Ergosterol biosynthesis protein and a helical minibinder

The target is the ergosterol biosynthesis protein from Venturia, possibly a single domain of it: MSAPLLFKIASAINAISIPGHLVMGLNKVYPSLRLLGDEKHAGALAGARNSWDNVHVLLLVNAILNYQWSQIGGPRTQGEKIIVLAMFLAGLPSSFRYFKAKEYGGVGPMLIAPASTLIGMLMSN
The binder is a minibinder of 68 residues, and its starting sequence is: NSSSSRRRRRRRNIRRLLELLVEYFEAMEDYDDKIENGAPIDEIIEGEIEVDEVYFEIAGVLFLLLFA

Modelled complex:
Amino acid sequence: MSAPLLFKIASAINAISIPGHLVMGLNKVYPSLRLLGDEKHAGALAGARNSWDNVHVLLLVNAILNYQWSQIGGPRTQGEKIIVLAMFLAGLPSSFRYFKAKEYGGVGPMLIAPASTLIGMLMSN
Amino acid sequence: NSSSSRRRRRRRNIRRLLELLVEYFEAMEDYDDKIENGAPIDEIIEGEIEVDEVYFEIAGVLFLLLFA
Repeated sequence: MSAPLLFKIASAINAISIPGHLVMGLNKVYPSLRLLGDEKHAGALAGARNSWDNVHVLLLVNAILNYQWSQIGGPRTQGEKIIVLAMFLAGLPSSFRYFKAKEYGGVGPMLIAPASTLIGMLMSN
Repeated sequence: NSSSSRRRRRRRNIRRLLELLVEYFEAMEDYDDKIENGAPIDEIIEGEIEVDEVYFEIAGVLFLLLFA
């Protein structure tokens, strides 16, 4: 397993997860959020919906970054290395929660992809 | 610091990371069980503190592996 391949795997998982995240939103998340429809939960509803929707951007950014890293041999700058660290750390609680909820599709972008990125970076370092 | 010394340190940090990952998911499972079983609030807070402590240890070891 080469570092470029690991970055490509991470990129592909993130890219495929964009439509998957939208479908999960439409089928499960958005309908459930409507149960918070009274005024005292308006802030929580807005926060949850905004957070869900903004993850599409995170997935896109991660797909692009990992593709670029596969072409150049890995992260180069300190900022890029911080991004790899942040992706892996953020994915730990997220992947656990998805696994416990039996939403196994979420484990891909939240654990498998960040781990693939991290291993690829460690191999190229 | 010779190259063999740096490789030994890196190997130790990888082993530590793997140990901490196991500890993290065990702590998260214990925390989740407390929530699920309706444990007293002070036990829930202690569980959250334990999870947070392991999480920040992971961040520290990752920082060493990526930047040191």
Everything said here about structures and about the effects of changes is computed by a structural model, likely perhaps, but not confirmed by any measurement.

Q: The starting design is the first parent, the design that each round alters. In its first helix, L21 packs against F88 and L92 of the target. In its second helix, L65 lies near the target's L122 and N125 with only faint contact. What happens if L21I and L65E are made together?

A: The pair scores below the parent, which stays in place. I21 still meets F88 but loses L92, while E65 keeps the same faint contacts. A charged side chain probably gains little beside greasy L122, though the round cannot say which change costs more.

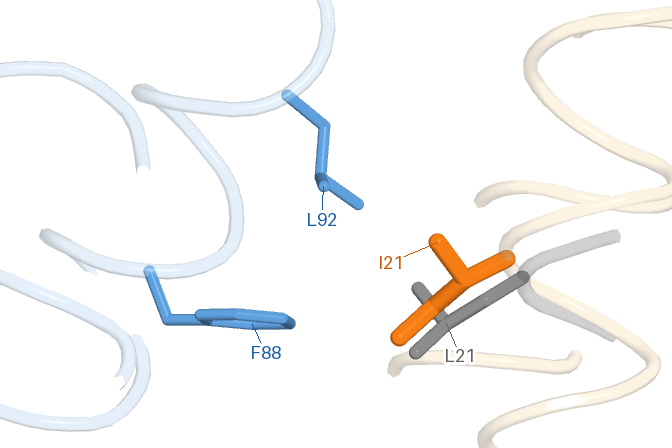
The L21I change, old side chain in gray and new one in orange, with target residues F88 and L92 in blue. Here and below, any dashes link polar atoms that lie close in one sampled model; the text counts only contacts that most of the models share.

Q: Also in the binder's first helix, E29 forms a salt bridge with the target's K100. E29D keeps the negative charge but shortens the side chain. Does the length matter?

A: Hardly, it seems: the change scores level with the parent, and the parent is kept. D29 still makes the salt bridge to K100 and also touches F96. The likely reason for the tie is that the charge facing the lysine is preserved.

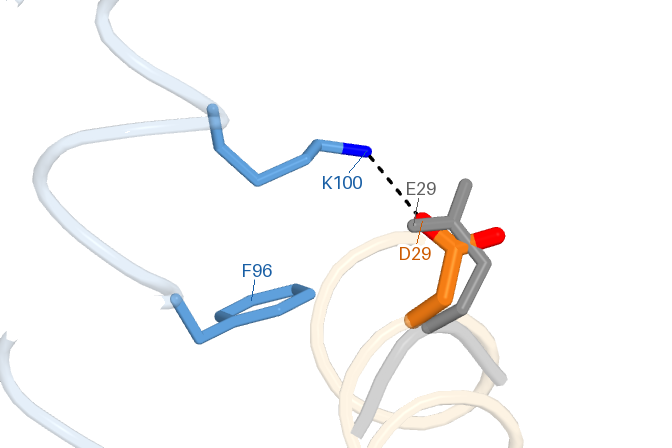
The E29D change, with target residues F96 and K100.

Q: Now take two more positions on the first helix. Y24 packs on the target's L92, and D32 touches F96 while forming a salt bridge with K100. What do Y24W and D32Q do together, one enlarging a ring and the other removing a charge?

A: This design scores below the parent and is not carried forward. W24 reaches more of the target, touching L92, P93 and F96, whereas Q32 keeps F96 but gives up the salt bridge. M28 also loses its contact with P93. Contacts are both gained and lost, so they do not settle which change is to blame.

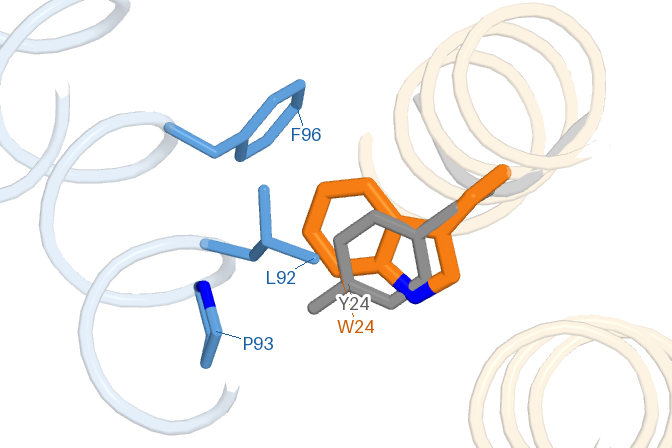
The Y24W change, with target residues L92, P93 and F96.

Q: L21I returns, this time with Y55I. In the parent, L21 packs on the target's F88 and L92, and Y55, in the second helix, packs on L89 while its side chain hydrogen-bonds to the backbone of that same residue. Can isoleucine serve in both places?

A: The design scores far below the parent, so the parent remains. I21 again keeps only F88, and I55 still packs on L89 but has no hydrogen bond. I58 loses L92 as well. Isoleucine has no polar group in its side chain to replace tyrosine's, which may explain part of the drop; the share due to each change is unknown.

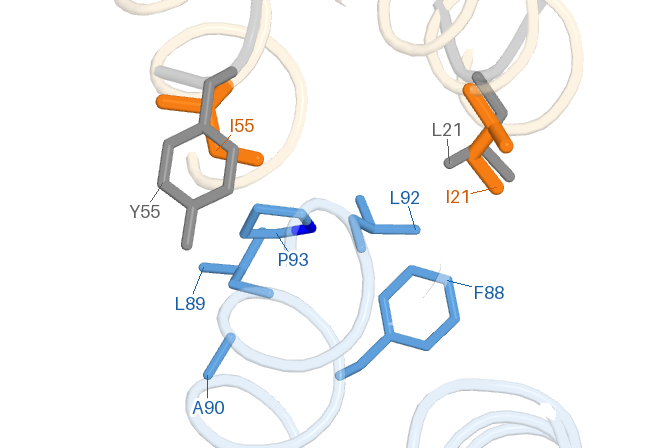
The Y55I and L21I changes, with target residues F88, L89, A90, L92 and P93.

Q: I58, on the binder's second helix, packs on the target's L92. I58V trims it slightly and keeps it greasy. How much does that small loss of bulk cost?

A: Next to nothing: it scores level with the parent, which is retained. V58 makes only light contact with L89 and L92. The position probably tolerates the trim because the side chain is still nonpolar and close to the same size.

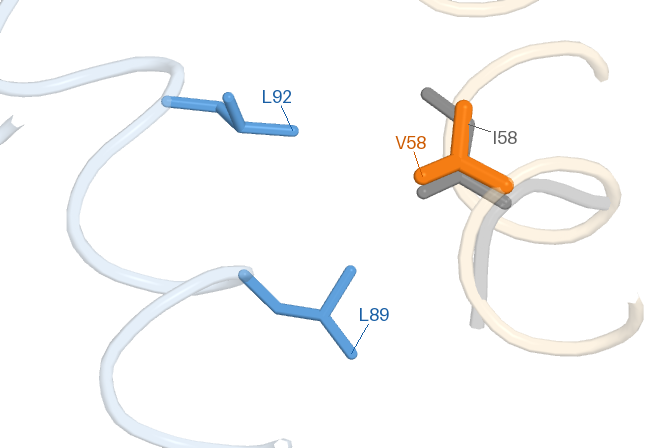
The I58V change, with target residues L89 and L92.

Q: If L21 packs well on the target's F88 and L92, would a much larger greasy side chain pack better? The change is L21W, on its own.

A: It scores below the parent, and L21 stays. W21 leaves both F88 and L92 and rests on L111 of the target instead. Nearby, F25 loses L92, although Y55 picks it up. The tryptophan is probably too big for the space the leucine fills.

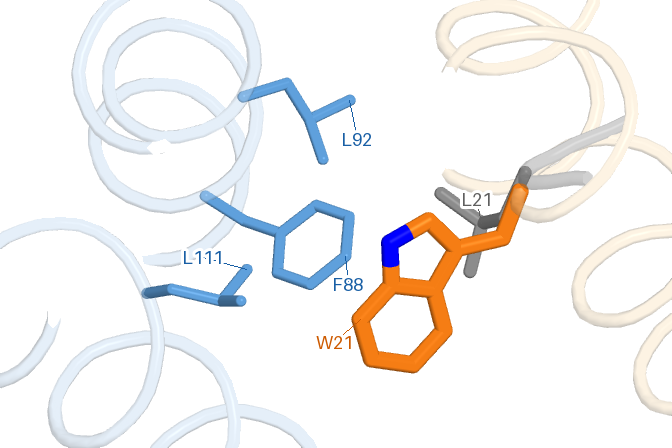
The L21W change, with target residues F88, L92 and L111.

Q: L65 has only faint contact with the target's L122 and N125. Does it matter, then, if L65H replaces it with a more polar ring?

A: It does: the change scores below the parent and is dropped. H65 has no steady contact with the target, and L66 loses its contact with L118. A likely reason is that histidine, being more polar, suits the neighborhood of L122 less well than leucine. Even a lightly touching residue can count.

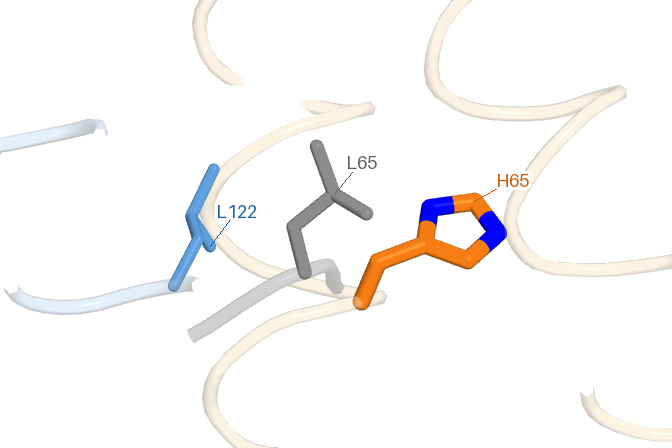
The L65H change, with target residue L122.

Q: Next door, L66 packs on the target's L85, L118 and M121. What does L66F do, exchanging a branched greasy side chain for a larger aromatic one?

A: It scores above the parent and becomes the new parent, so every later round carries F66. The phenylalanine keeps all three contacts and adds L122 and N125, while neighboring F67 gains L85. The extra size probably lets it cover more of this mostly greasy surface.

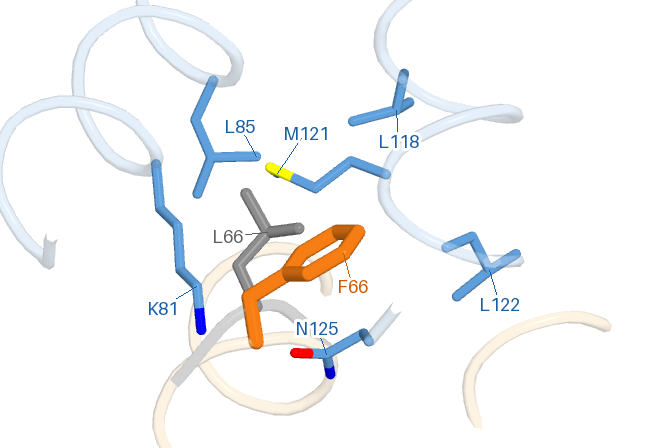
The L66F change, with target residues K81, L85, L118, M121, L122 and N125.

Q: In this parent, R10, near the start of the first helix, packs on the target's L122 and hydrogen-bonds to its backbone through the side chain. Y55 does the same with L89. What if both become purely greasy, through R10M and Y55L?

A: The pair scores below the parent, which is unchanged. M10 still packs on L122 without the hydrogen bond, and L55 only grazes L89 and L92. I58 loses L92 too. The missing hydrogen bonds are a plausible cause, but the two changes cannot be separated.

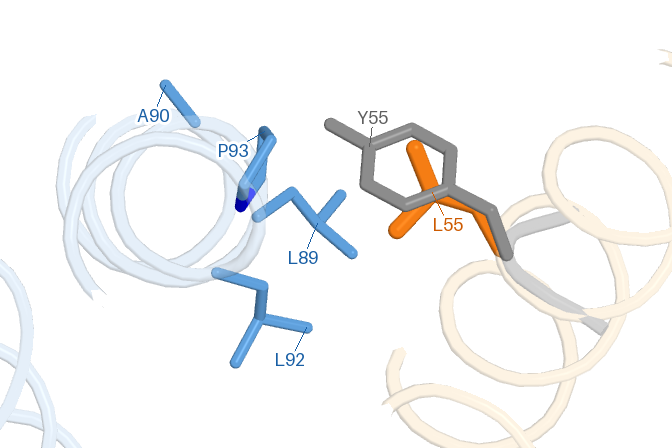
The Y55L change, with target residues L89, A90, L92 and P93.

Q: L62, in the middle of the second helix's contact face, packs on four target residues: L85, F88, L89 and L118. How does it fare when L62V shortens it?

A: Badly: the design scores far below the parent and goes no further. V62 holds on to L85 and F88 but loses L89 and L118. Valine is probably just too small to fill the space, a sharp contrast with the mild trim at I58.

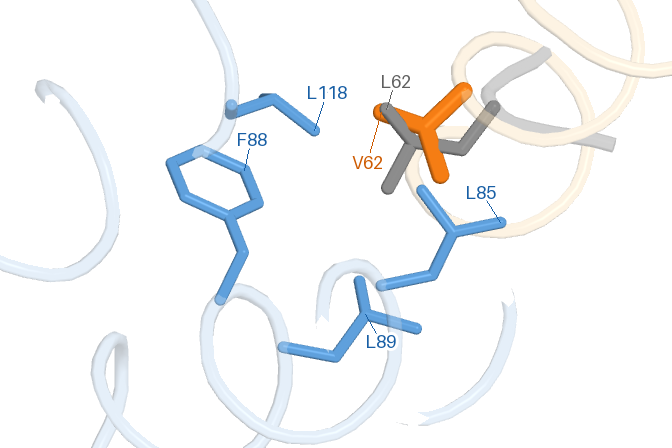
The L62V change, with target residues L85, F88, L89 and L118.

Q: Y24 packs on the target's L92. Is the aromatic ring needed, or will the small greasy side chain of Y24V do?

A: The ring appears to be needed. This change scores far below the parent, so Y24 is kept. V24 makes no steady contact with the target at all, most likely because it is too small to reach the surface that tyrosine covers.

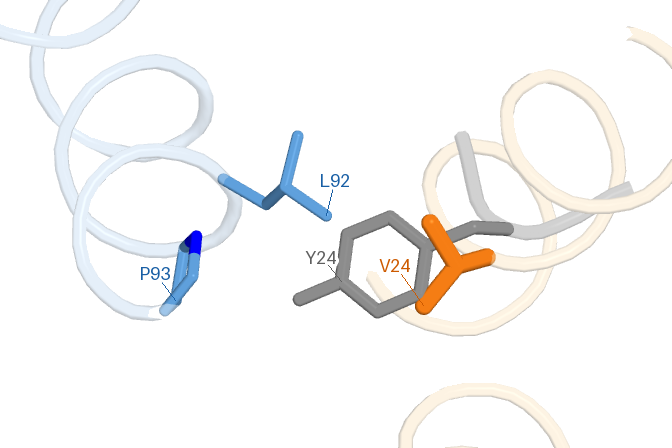
The Y24V change, with target residues L92 and P93.

Q: Shrinking L62 has been tried, so what about enlarging it? L62F is made together with L65V. In this parent L62 still packs on the target's L85, F88, L89 and L118, and L65 now packs on L122.

A: The result scores far below the parent, which stands. F62 keeps all four contacts, yet I58 loses L92 and A59 loses L89, while V65 only brushes L122. Perhaps the larger ring crowds its surroundings, but L65V may share the blame.

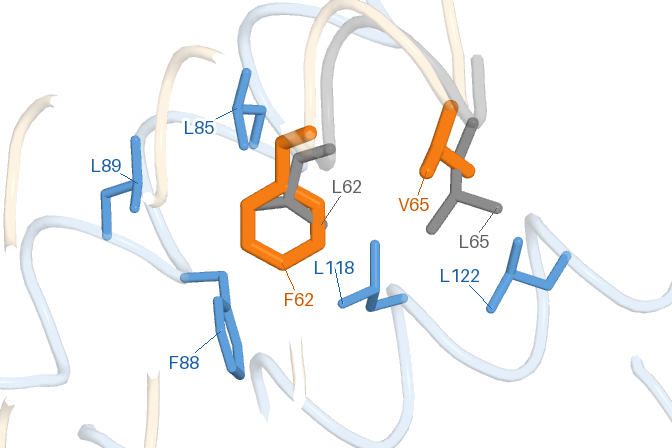
The L62F and L65V changes, with target residues L85, F88, L89, L118 and L122.

Q: R10 packs on the target's L122 and hydrogen-bonds to its backbone. I14, one turn along the same helix, has no steady target contact. What follows from R10L with I14H?

A: The design scores below the parent and is set aside. L10 loses both the packing and the hydrogen bond, and H14 offers only a light touch on L122. Leucine's side chain cannot hydrogen-bond, a likely part of the cost, though I14H may contribute.

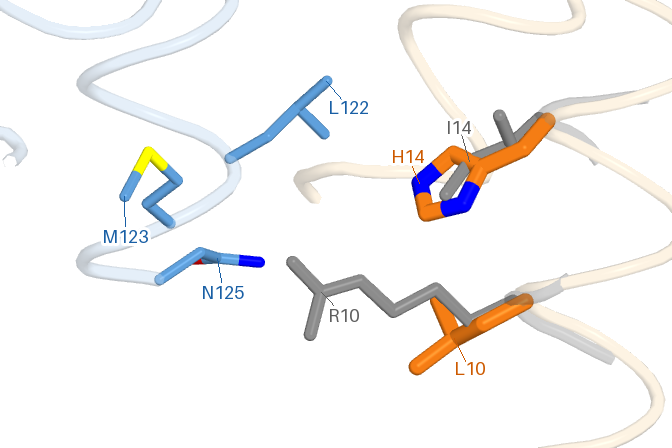
The R10L and I14H changes, with target residues L122, M123 and N125.

Q: Suppose the hydrogen bond at position 55 could be kept without tyrosine. Y55 packs on the target's L89 and bonds to its backbone; L65 packs on L122. What do Y55R and L65N do together?

A: They score far below the parent, so neither is adopted. R55 does keep both the packing and the hydrogen bond to L89, but I58 loses L92, L62 loses L89, and N65 only skims L122 and N125. Placing a charge and a polar group on a greasy surface is a plausible cost, with the shares unknown.

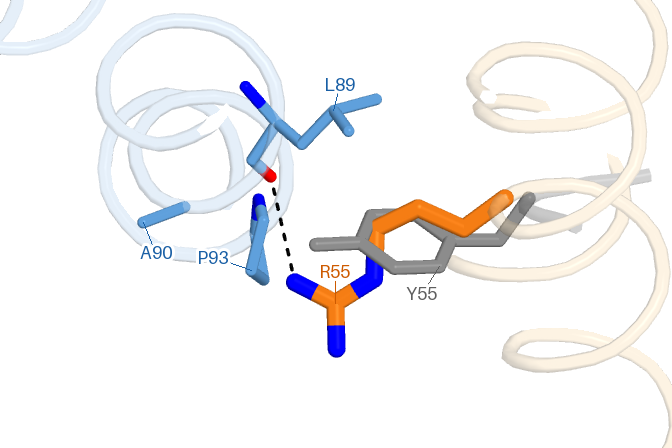
The Y55R change, with target residues L89, A90 and P93.

Q: M28, on the first helix, packs on the target's P93 and F96, and A59, on the second, packs on L89. Do the larger side chains of M28Y and A59L help?

A: Together they score below the parent, which is kept. Y28 holds P93 and F96 and adds a hydrogen bond to R97, and L59 still packs on L89. Nothing in these contacts explains the decline.

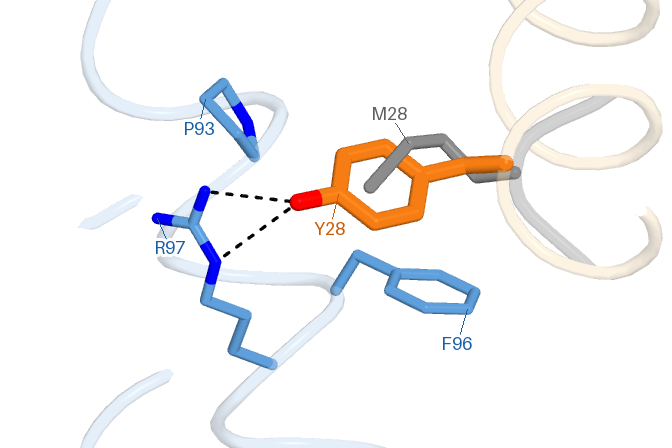
The M28Y change, with target residues P93, F96 and R97.

Q: D32 touches the target's F96 and forms a salt bridge with K100, while I49, in the second helix, has no steady target contact. What happens when D32W and I49R are combined?

A: The pair scores above the parent and takes its place. W32 gives up the salt bridge but packs on both F96 and K100; M28 loses P93, and R49 still touches nothing steadily. The large aromatic surface beside F96 probably helps, though I49R could also matter in ways the contacts do not show.

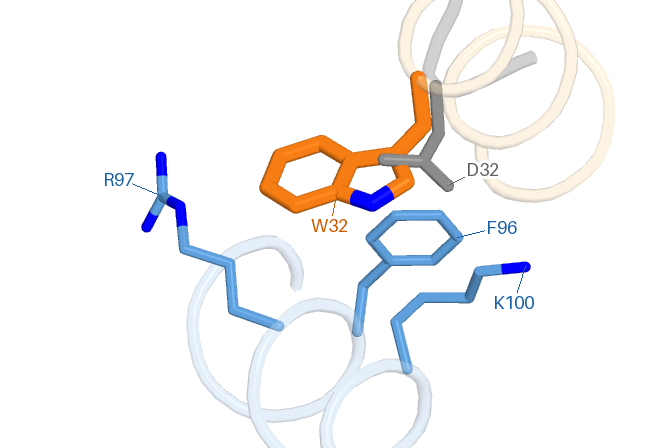
The D32W change, with target residues F96, R97 and K100.

The best design overall is therefore the starting one with L66F, D32W and I49R, and it scores above the start. Its sequence is: NSSSSRRRRRRRNIRRLLELLVEYFEAMEDYWDKIENGAPIDEIIEGEREVDEVYFEIAGVLFLLFFA

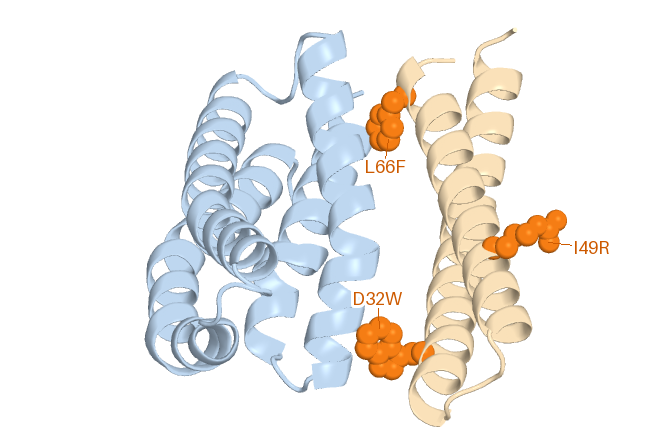
The whole final complex, target in pale blue and binder in pale orange, with the side chains that differ from the start as orange spheres.

What does this target want from a binder? The predictions favor two helices with a greasy, well-fitted face. On the second, L62 should stay leucine: valine alone fares far worse, and phenylalanine does too, though alongside another change. Position 66 favors a phenylalanine, which spreads over L85, L118, M121, L122 and N125. Position 65 is best left as leucine, since histidine alone costs something and the other replacements all come in losing pairs. Position 58 accepts isoleucine or valine.

On the first helix, position 21 favors leucine over tryptophan, and Y24 needs more bulk than valine offers. At position 29 either acid can face K100. Position 32 can apparently give up its own acid for a tryptophan, at least while E29 still pairs with that lysine and with I49R present.

Polar contacts matter at the edges. R10 and Y55 both reach the target's backbone, and every design that replaces either one scores lower, always with a second change involved. R55 even keeps the bond and still fares badly, so a hydrogen bond alone is not enough. The things to avoid are undersized side chains at 24 and 62, an oversized one at 21, and polar groups beside L122 at position 65.